# Antibody Fv changes against a Streptomyces carrier domain-containing protein

Target, a Streptomyces carrier domain-containing protein (possibly one domain of it): MHTKQLTDTIIAFWERATGEDGLTPEDNFFDLGGDSLTAATILALVQREYGLEAELSLIFDNPTVEEFVESLDEKLTTAPHQGADV

Starting Fv: VH: EVQLVESGGGLVQPGRSLRLSCTASGFTLSNYLISWVRQAPGKGLEWVAEILGIDDVSHTEYAESVKGRFTISRDDSKSIVYLQMNSLRTEDTALYYCTRFPPYIRTGRGKERDGTGVWGKGTTVTVSS VL: DIQMTQSPSSVSASVGDRVTITCRASQSVYSYLNWYQQKPGKAPKLLIYAASNLQSGVPSRFSGSGSGTDFTLTISSLQPEDFASYFCQQGASSTVTFGGGTKVEME

The site was largely helical, with hydrophobic target residues such as F30, L37, A40, L56 and F60 among charged ones such as R16, D35, R48, E55 and D61. Initially, heavy-chain CDR-H2 lay against the target's A40 to R48 stretch, CDR-H3 reached D35 and L37, and the light chain covered F30 and F60.

All binding effects described here, like the structures, were computed rather than measured. Numbering is sequential along each chain. Each mutant was made from the best design so far and compared with it.

## Heavy-chain P103H

Heavy-chain P103H was predicted to improve binding and was carried forward. The CDR-H3 proline had rested against target L37; histidine kept that contact and added a hydrogen bond to target D35. Either that bond or release from proline's backbone constraint may have helped.

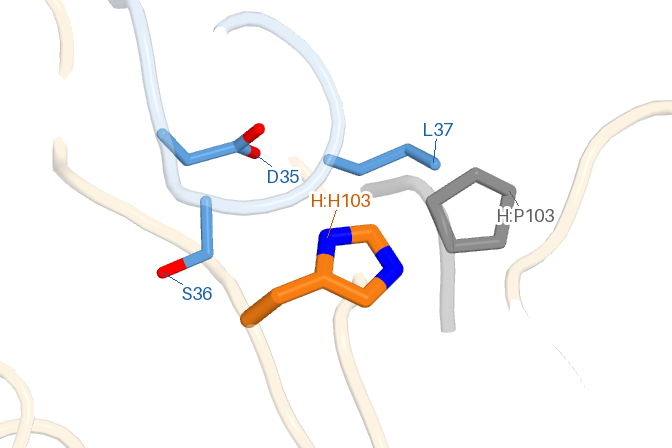
Heavy-chain P103H, with the old side chain in gray, the new one in orange, and target D35, S36 and L37 in blue. These views use one predicted model apiece and draw its polar contacts as dashes; the discussion ignores those that don't recur across predictions.

## Heavy-chain H59T/I105K and light-chain A92Y

Heavy-chain H59T/I105K with light-chain A92Y was strongly disfavored by the calculation. Heavy-chain H59 had only grazed target A44 and Q47, heavy-chain I105 had no persistent contact, and light-chain A92 had brushed target L56 and F60. The mutant could not be placed reliably. Tyrosine may have crowded the interface, but no single change could be blamed.

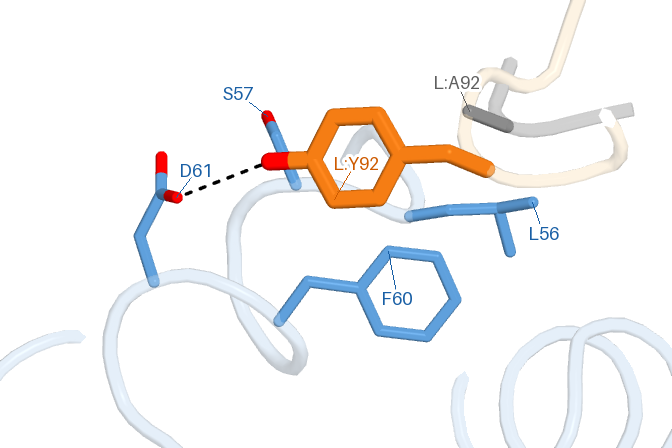
Light-chain A92Y with target L56, S57, F60 and D61.

## Light-chain Y32S

Predicted binding was greatly reduced by light-chain Y32S. The CDR-L1 tyrosine had lain against target F60, and with serine no dependable pose emerged. Serine was probably too small and polar to replace the aromatic surface.

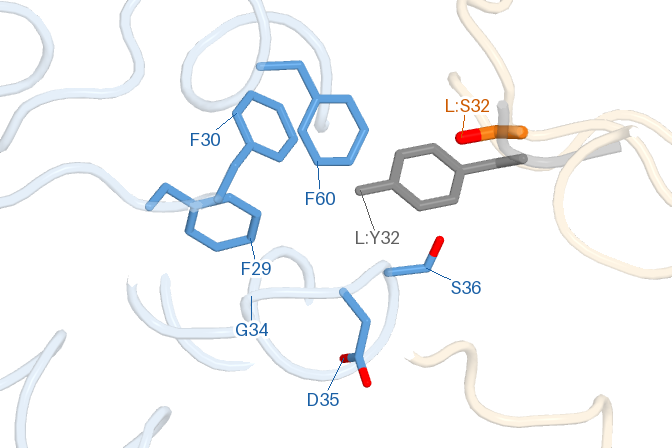
Light-chain Y32S with target F30, D35 and F60.

## Heavy-chain H59T/T107W and light-chain Y30L

Combining heavy-chain H59T/T107W with light-chain Y30L was predicted to destabilize the complex severely. Both heavy-chain residues had been marginal contacts, whereas light-chain Y30 had packed against target F60 and hydrogen-bonded to D61. Leucine cannot supply that bond, but the pose was uncertain and the changes could not be separated.

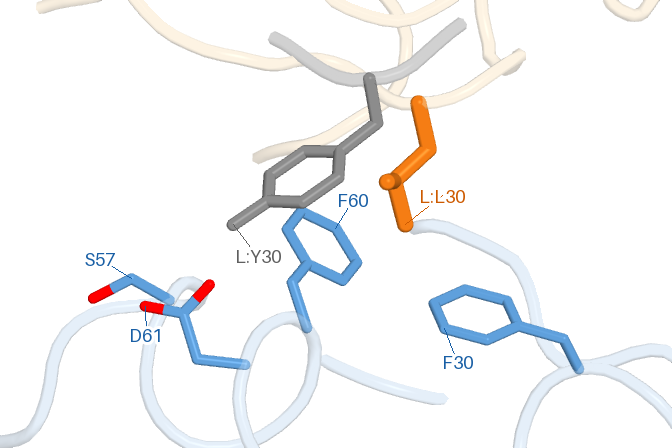
Light-chain Y30L with target F30, F60 and D61.

## Heavy-chain H103R

Heavy-chain H103R was predicted to impair binding greatly. Histidine had engaged target D35 and L37, while the arginine mutant had no well-defined placement. Although arginine can pair with aspartate, it may have been too long for this space.

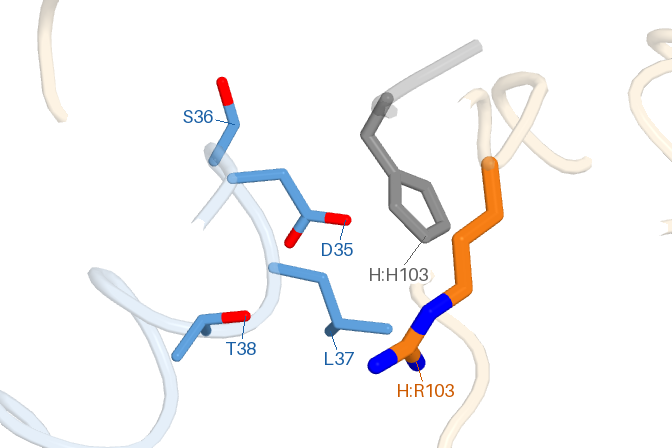
Heavy-chain H103R with target D35, L37 and T38.

## Heavy-chain R109I and light-chain Y30I/S94H

The mutant carrying heavy-chain R109I and light-chain Y30I/S94H was heavily disfavored by the calculation. Heavy-chain R109 had formed a salt bridge with target D27 and touched L32, while light-chain S94 had skimmed target E55 and L56. No reliable pose remained. The isoleucines removed the polar groups that had met target D27 and D61, a plausible cost, though neither loss was isolated here.

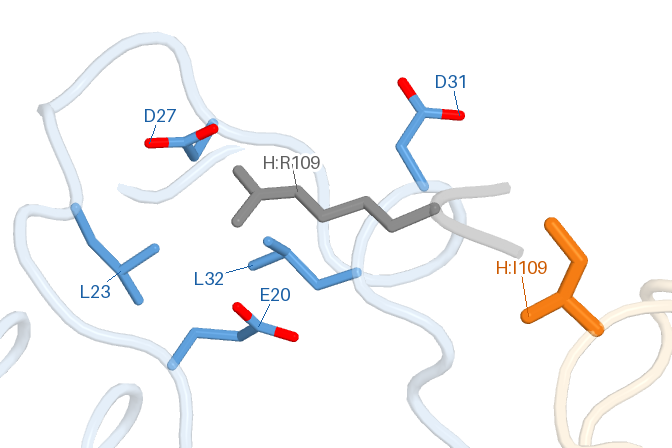
Heavy-chain R109I with target E20, D27 and L32.

## Heavy-chain L52V

With heavy-chain L52V, predicted binding was reduced. The CDR-H2 leucine had touched target L37 and A40, but valine reached only A40. Light-chain Y32 also traded target F60 for G34, suggesting that the shorter side chain altered how the Fv sat.

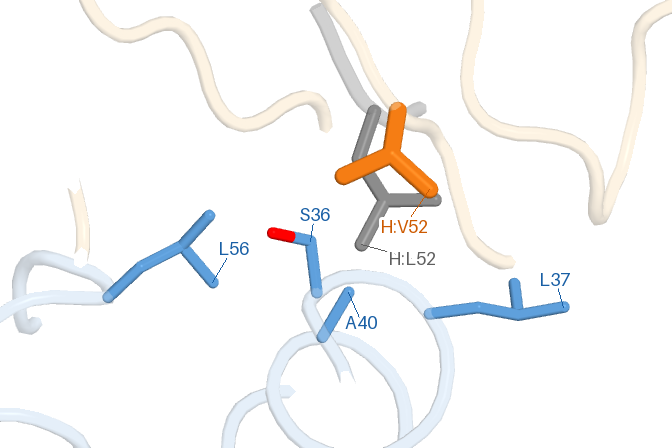
Heavy-chain L52V with target L37 and A40.

## Light-chain S93W

Light-chain S93W was predicted to destabilize the complex greatly. The CDR-L3 serine had made only glancing contact with target E55 and L56. Tryptophan left the pose unresolved, perhaps because there was too little room for its rings.

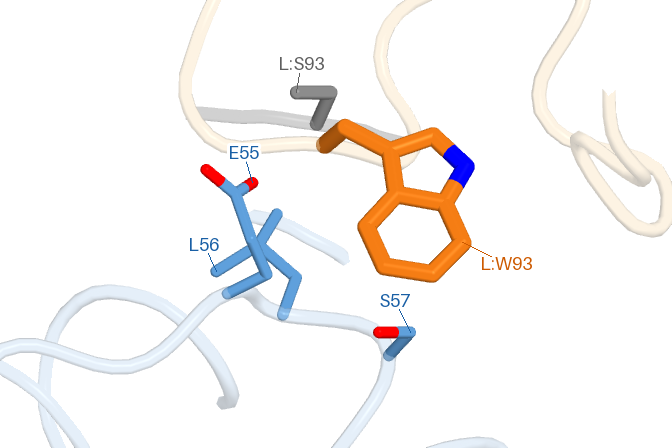
Light-chain S93W with target E55, L56 and S57.

## Light-chain S94R

Light-chain S94R was favored by the calculation and was kept. Where serine had scarcely reached target E55 and L56, arginine settled against L56. Its longer side chain probably added useful surface, and its charge may have suited nearby E55, although no salt bridge appeared.

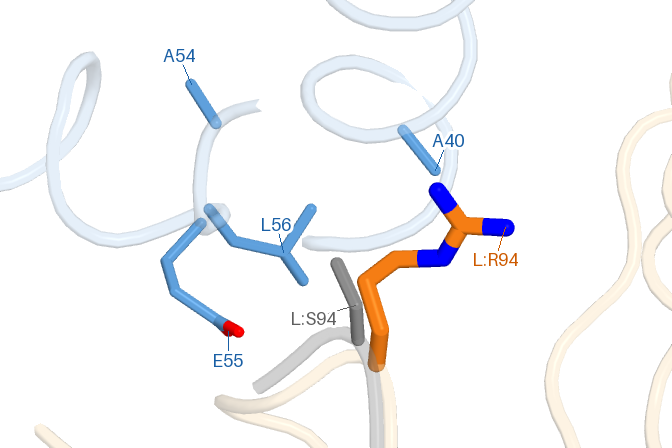
Light-chain S94R with target A54, E55 and L56.

## Light-chain Y32F

Predicted binding was improved by light-chain Y32F, which joined the best design so far. Phenylalanine retained tyrosine's contacts with target F30, D35 and F60. Elsewhere, heavy-chain I54 gained target A44, and heavy-chain R113 lost its salt bridge to target D35. Taken with Y32S, this suggested that the ring mattered and that the hydroxyl was a liability beside this aromatic patch.

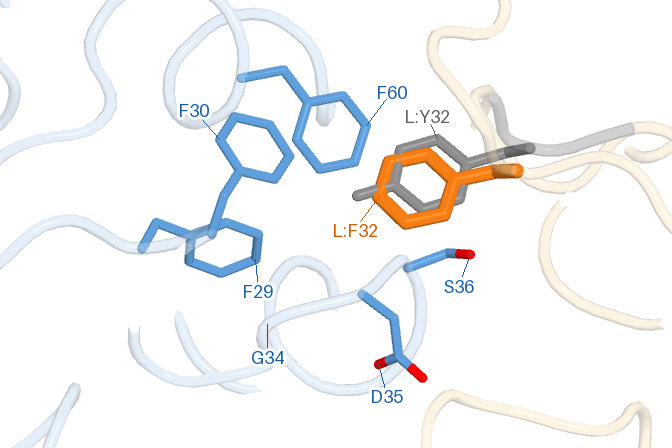
Light-chain Y32F with target F30, D35 and F60.

## Heavy-chain L52V/D55G and light-chain R94L

Heavy-chain L52V/D55G with light-chain R94L was predicted to impair binding severely. Glycine gave up the salt bridges from heavy-chain D55 to target R16 and R48, although heavy-chain D56 took them over. Light-chain L94 kept target L56 but lost the E55 contact and the hydrogen bond to the A54 backbone. Heavy-chain V52 touched target L37 as well as A40 this time, so valine's earlier cost may not have been simply a matter of reach. Any of the changes could have contributed.

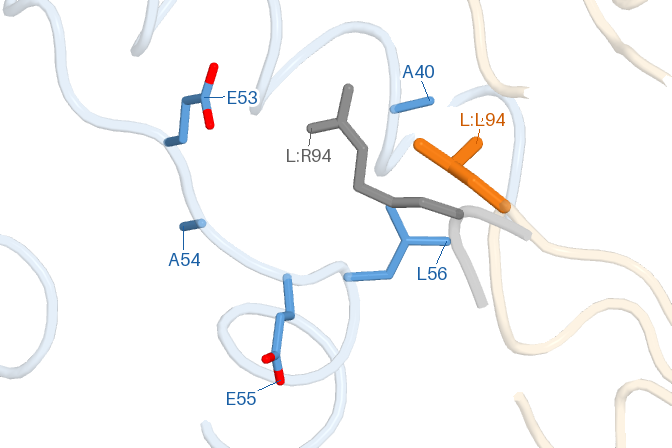
Light-chain R94L with target A54, E55 and L56.

## Heavy-chain D55T

Heavy-chain D55T was disfavored by the calculation. The CDR-H2 aspartate had paired with target R16 and R48, whereas threonine made no lasting contact. Heavy-chain D56 again took over both salt bridges and heavy-chain L52 gained target T41, but heavy-chain I54 and H59 lost target A44. The negative charge seemed better placed at position 55.

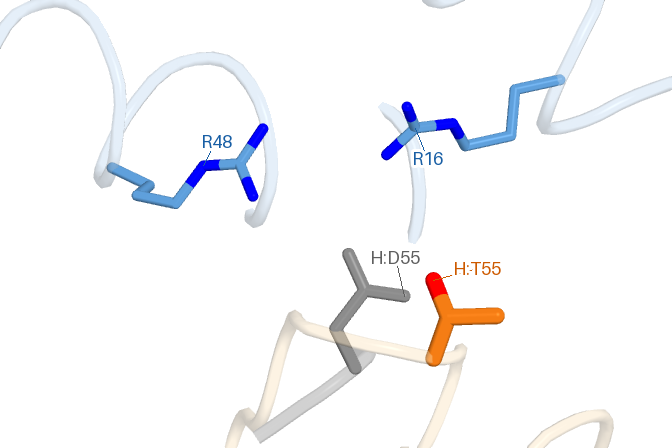
Heavy-chain D55T with target R16 and R48.

## Light-chain Y30F

Light-chain Y30F was predicted to destabilize the complex. The ring stayed on target F60, but the hydrogen bond to D61 disappeared, suggesting that this hydroxyl was useful, unlike that at position 32. Heavy-chain I54 also lost target A44, and light-chain R94 lost its bond to target A54.

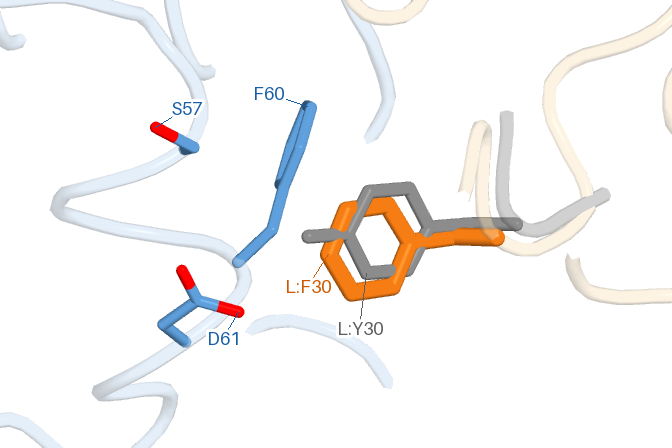
Light-chain Y30F with target S57, F60 and D61.

## Light-chain S31R

After light-chain S31R, predicted binding was essentially unchanged, and the change was not kept. Despite lying between two contacting CDR-L1 aromatics, neither serine nor arginine engaged the target steadily. Heavy-chain I54 lost target A44 at no evident cost.

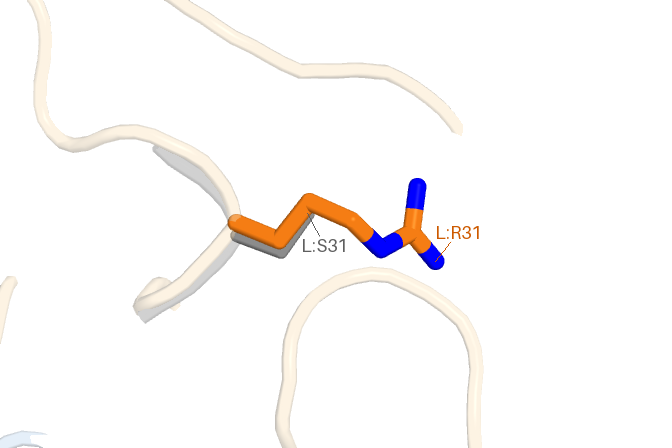
Light-chain S31R, with no target residue close enough to draw.

## Heavy-chain T107L/R109N and light-chain Y30M

Heavy-chain T107L/R109N with light-chain Y30M was strongly disfavored by the calculation. In CDR-H3, T107 had hydrogen-bonded to target E20, and R109 had engaged target E20, D21, D27 and L32; neither replacement held a contact. The Fv adopted a different pose, with light-chain M30 grazing target T9 instead of meeting F60 and D61. Losing polar anchors on both chains may have caused the shift.

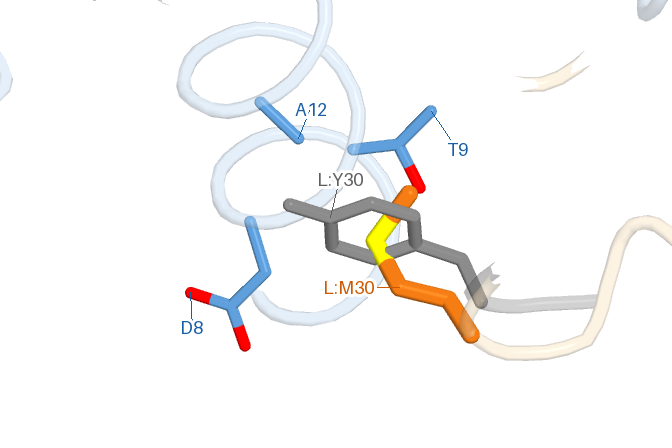
Light-chain Y30M with target D8, T9 and A12.

## Heavy-chain I105P and light-chain G91Q/A92S

Heavy-chain I105P with light-chain G91Q/A92S was predicted to stabilize the complex, and all three changes were kept. Their own contacts did not explain why. Heavy-chain position 105 still had no steady partner, light-chain Q91 kept the backbone hydrogen bond to target S36, and light-chain S92 still only brushed target L56 and F60. Heavy-chain Y104 gained target G34 while heavy-chain I54 lost target A44, so loop shape may have been involved.

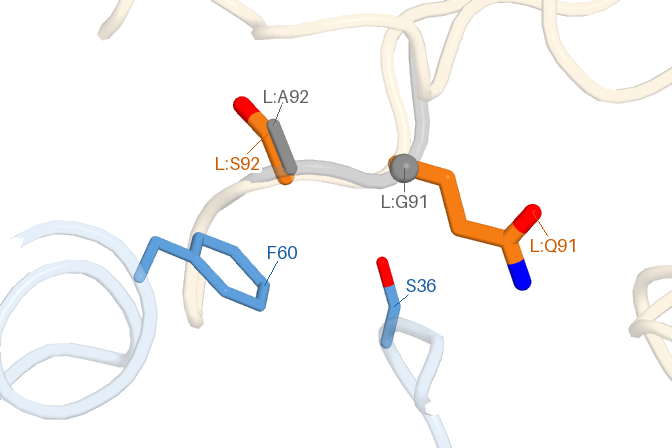
Light-chain G91Q/A92S with target S36 and F60.

## Heavy-chain H103S

Heavy-chain H103S left predicted binding about the same and was not adopted. Histidine had been touching target D35 and L37, by now without the hydrogen bond, and serine kept only L37. The earlier gain from P103H may therefore have owed more to replacing proline than to histidine itself.

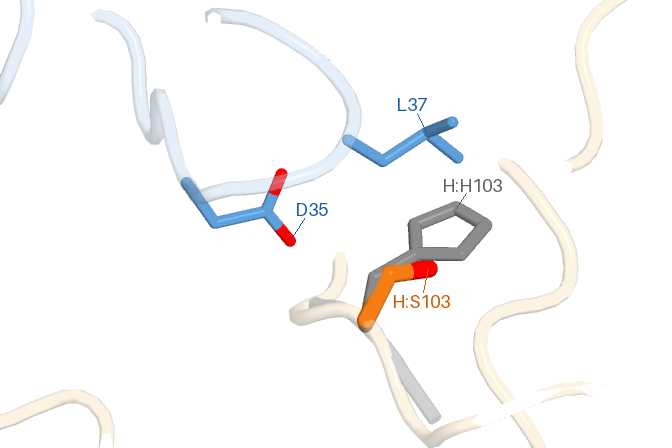
Heavy-chain H103S with target D35 and L37.

## The final design and what the target wants

The best design overall carried heavy-chain P103H/I105P and light-chain Y32F/G91Q/A92S/S94R. Its predicted binding was greatly improved over the start, and its interface was modelled with confidence.

Final Fv: VH: EVQLVESGGGLVQPGRSLRLSCTASGFTLSNYLISWVRQAPGKGLEWVAEILGIDDVSHTEYAESVKGRFTISRDDSKSIVYLQMNSLRTEDTALYYCTRFPHYPRTGRGKERDGTGVWGKGTTVTVSS VL: DIQMTQSPSSVSASVGDRVTITCRASQSVYSFLNWYQQKPGKAPKLLIYAASNLQSGVPSRFSGSGSGTDFTLTISSLQPEDFASYFCQQQSSRTVTFGGGTKVEME

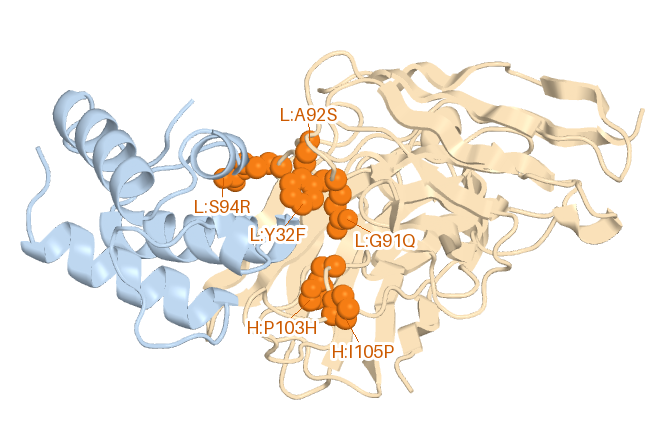
The final complex, with the target in pale blue, the Fv in pale orange, and side chains that differ from the start as orange spheres.

On the light chain, the predictions favored two aromatics against target F60: tyrosine at 30, whose hydroxyl reached target D61, and phenylalanine at 32. They also favored arginine at 94, lying along target A54 to L56, and serine over tryptophan at 93. Light-chain Q91 and S92 were supported only as a set with heavy-chain P105.

On the heavy chain, they favored leucine at 52 against target A40, aspartate at 55 facing target R16 and R48, and histidine or serine at 103 beside target L37. Heavy-chain T107 and R109 supplied polar contacts to target E20 and D27, though neither was changed alone.

The predictions argued against losing the ring at light-chain 32, the hydroxyl at light-chain 30 or the charge at heavy-chain 55, against shortening heavy-chain 52, and against very large side chains at heavy-chain 103 or light-chain 93.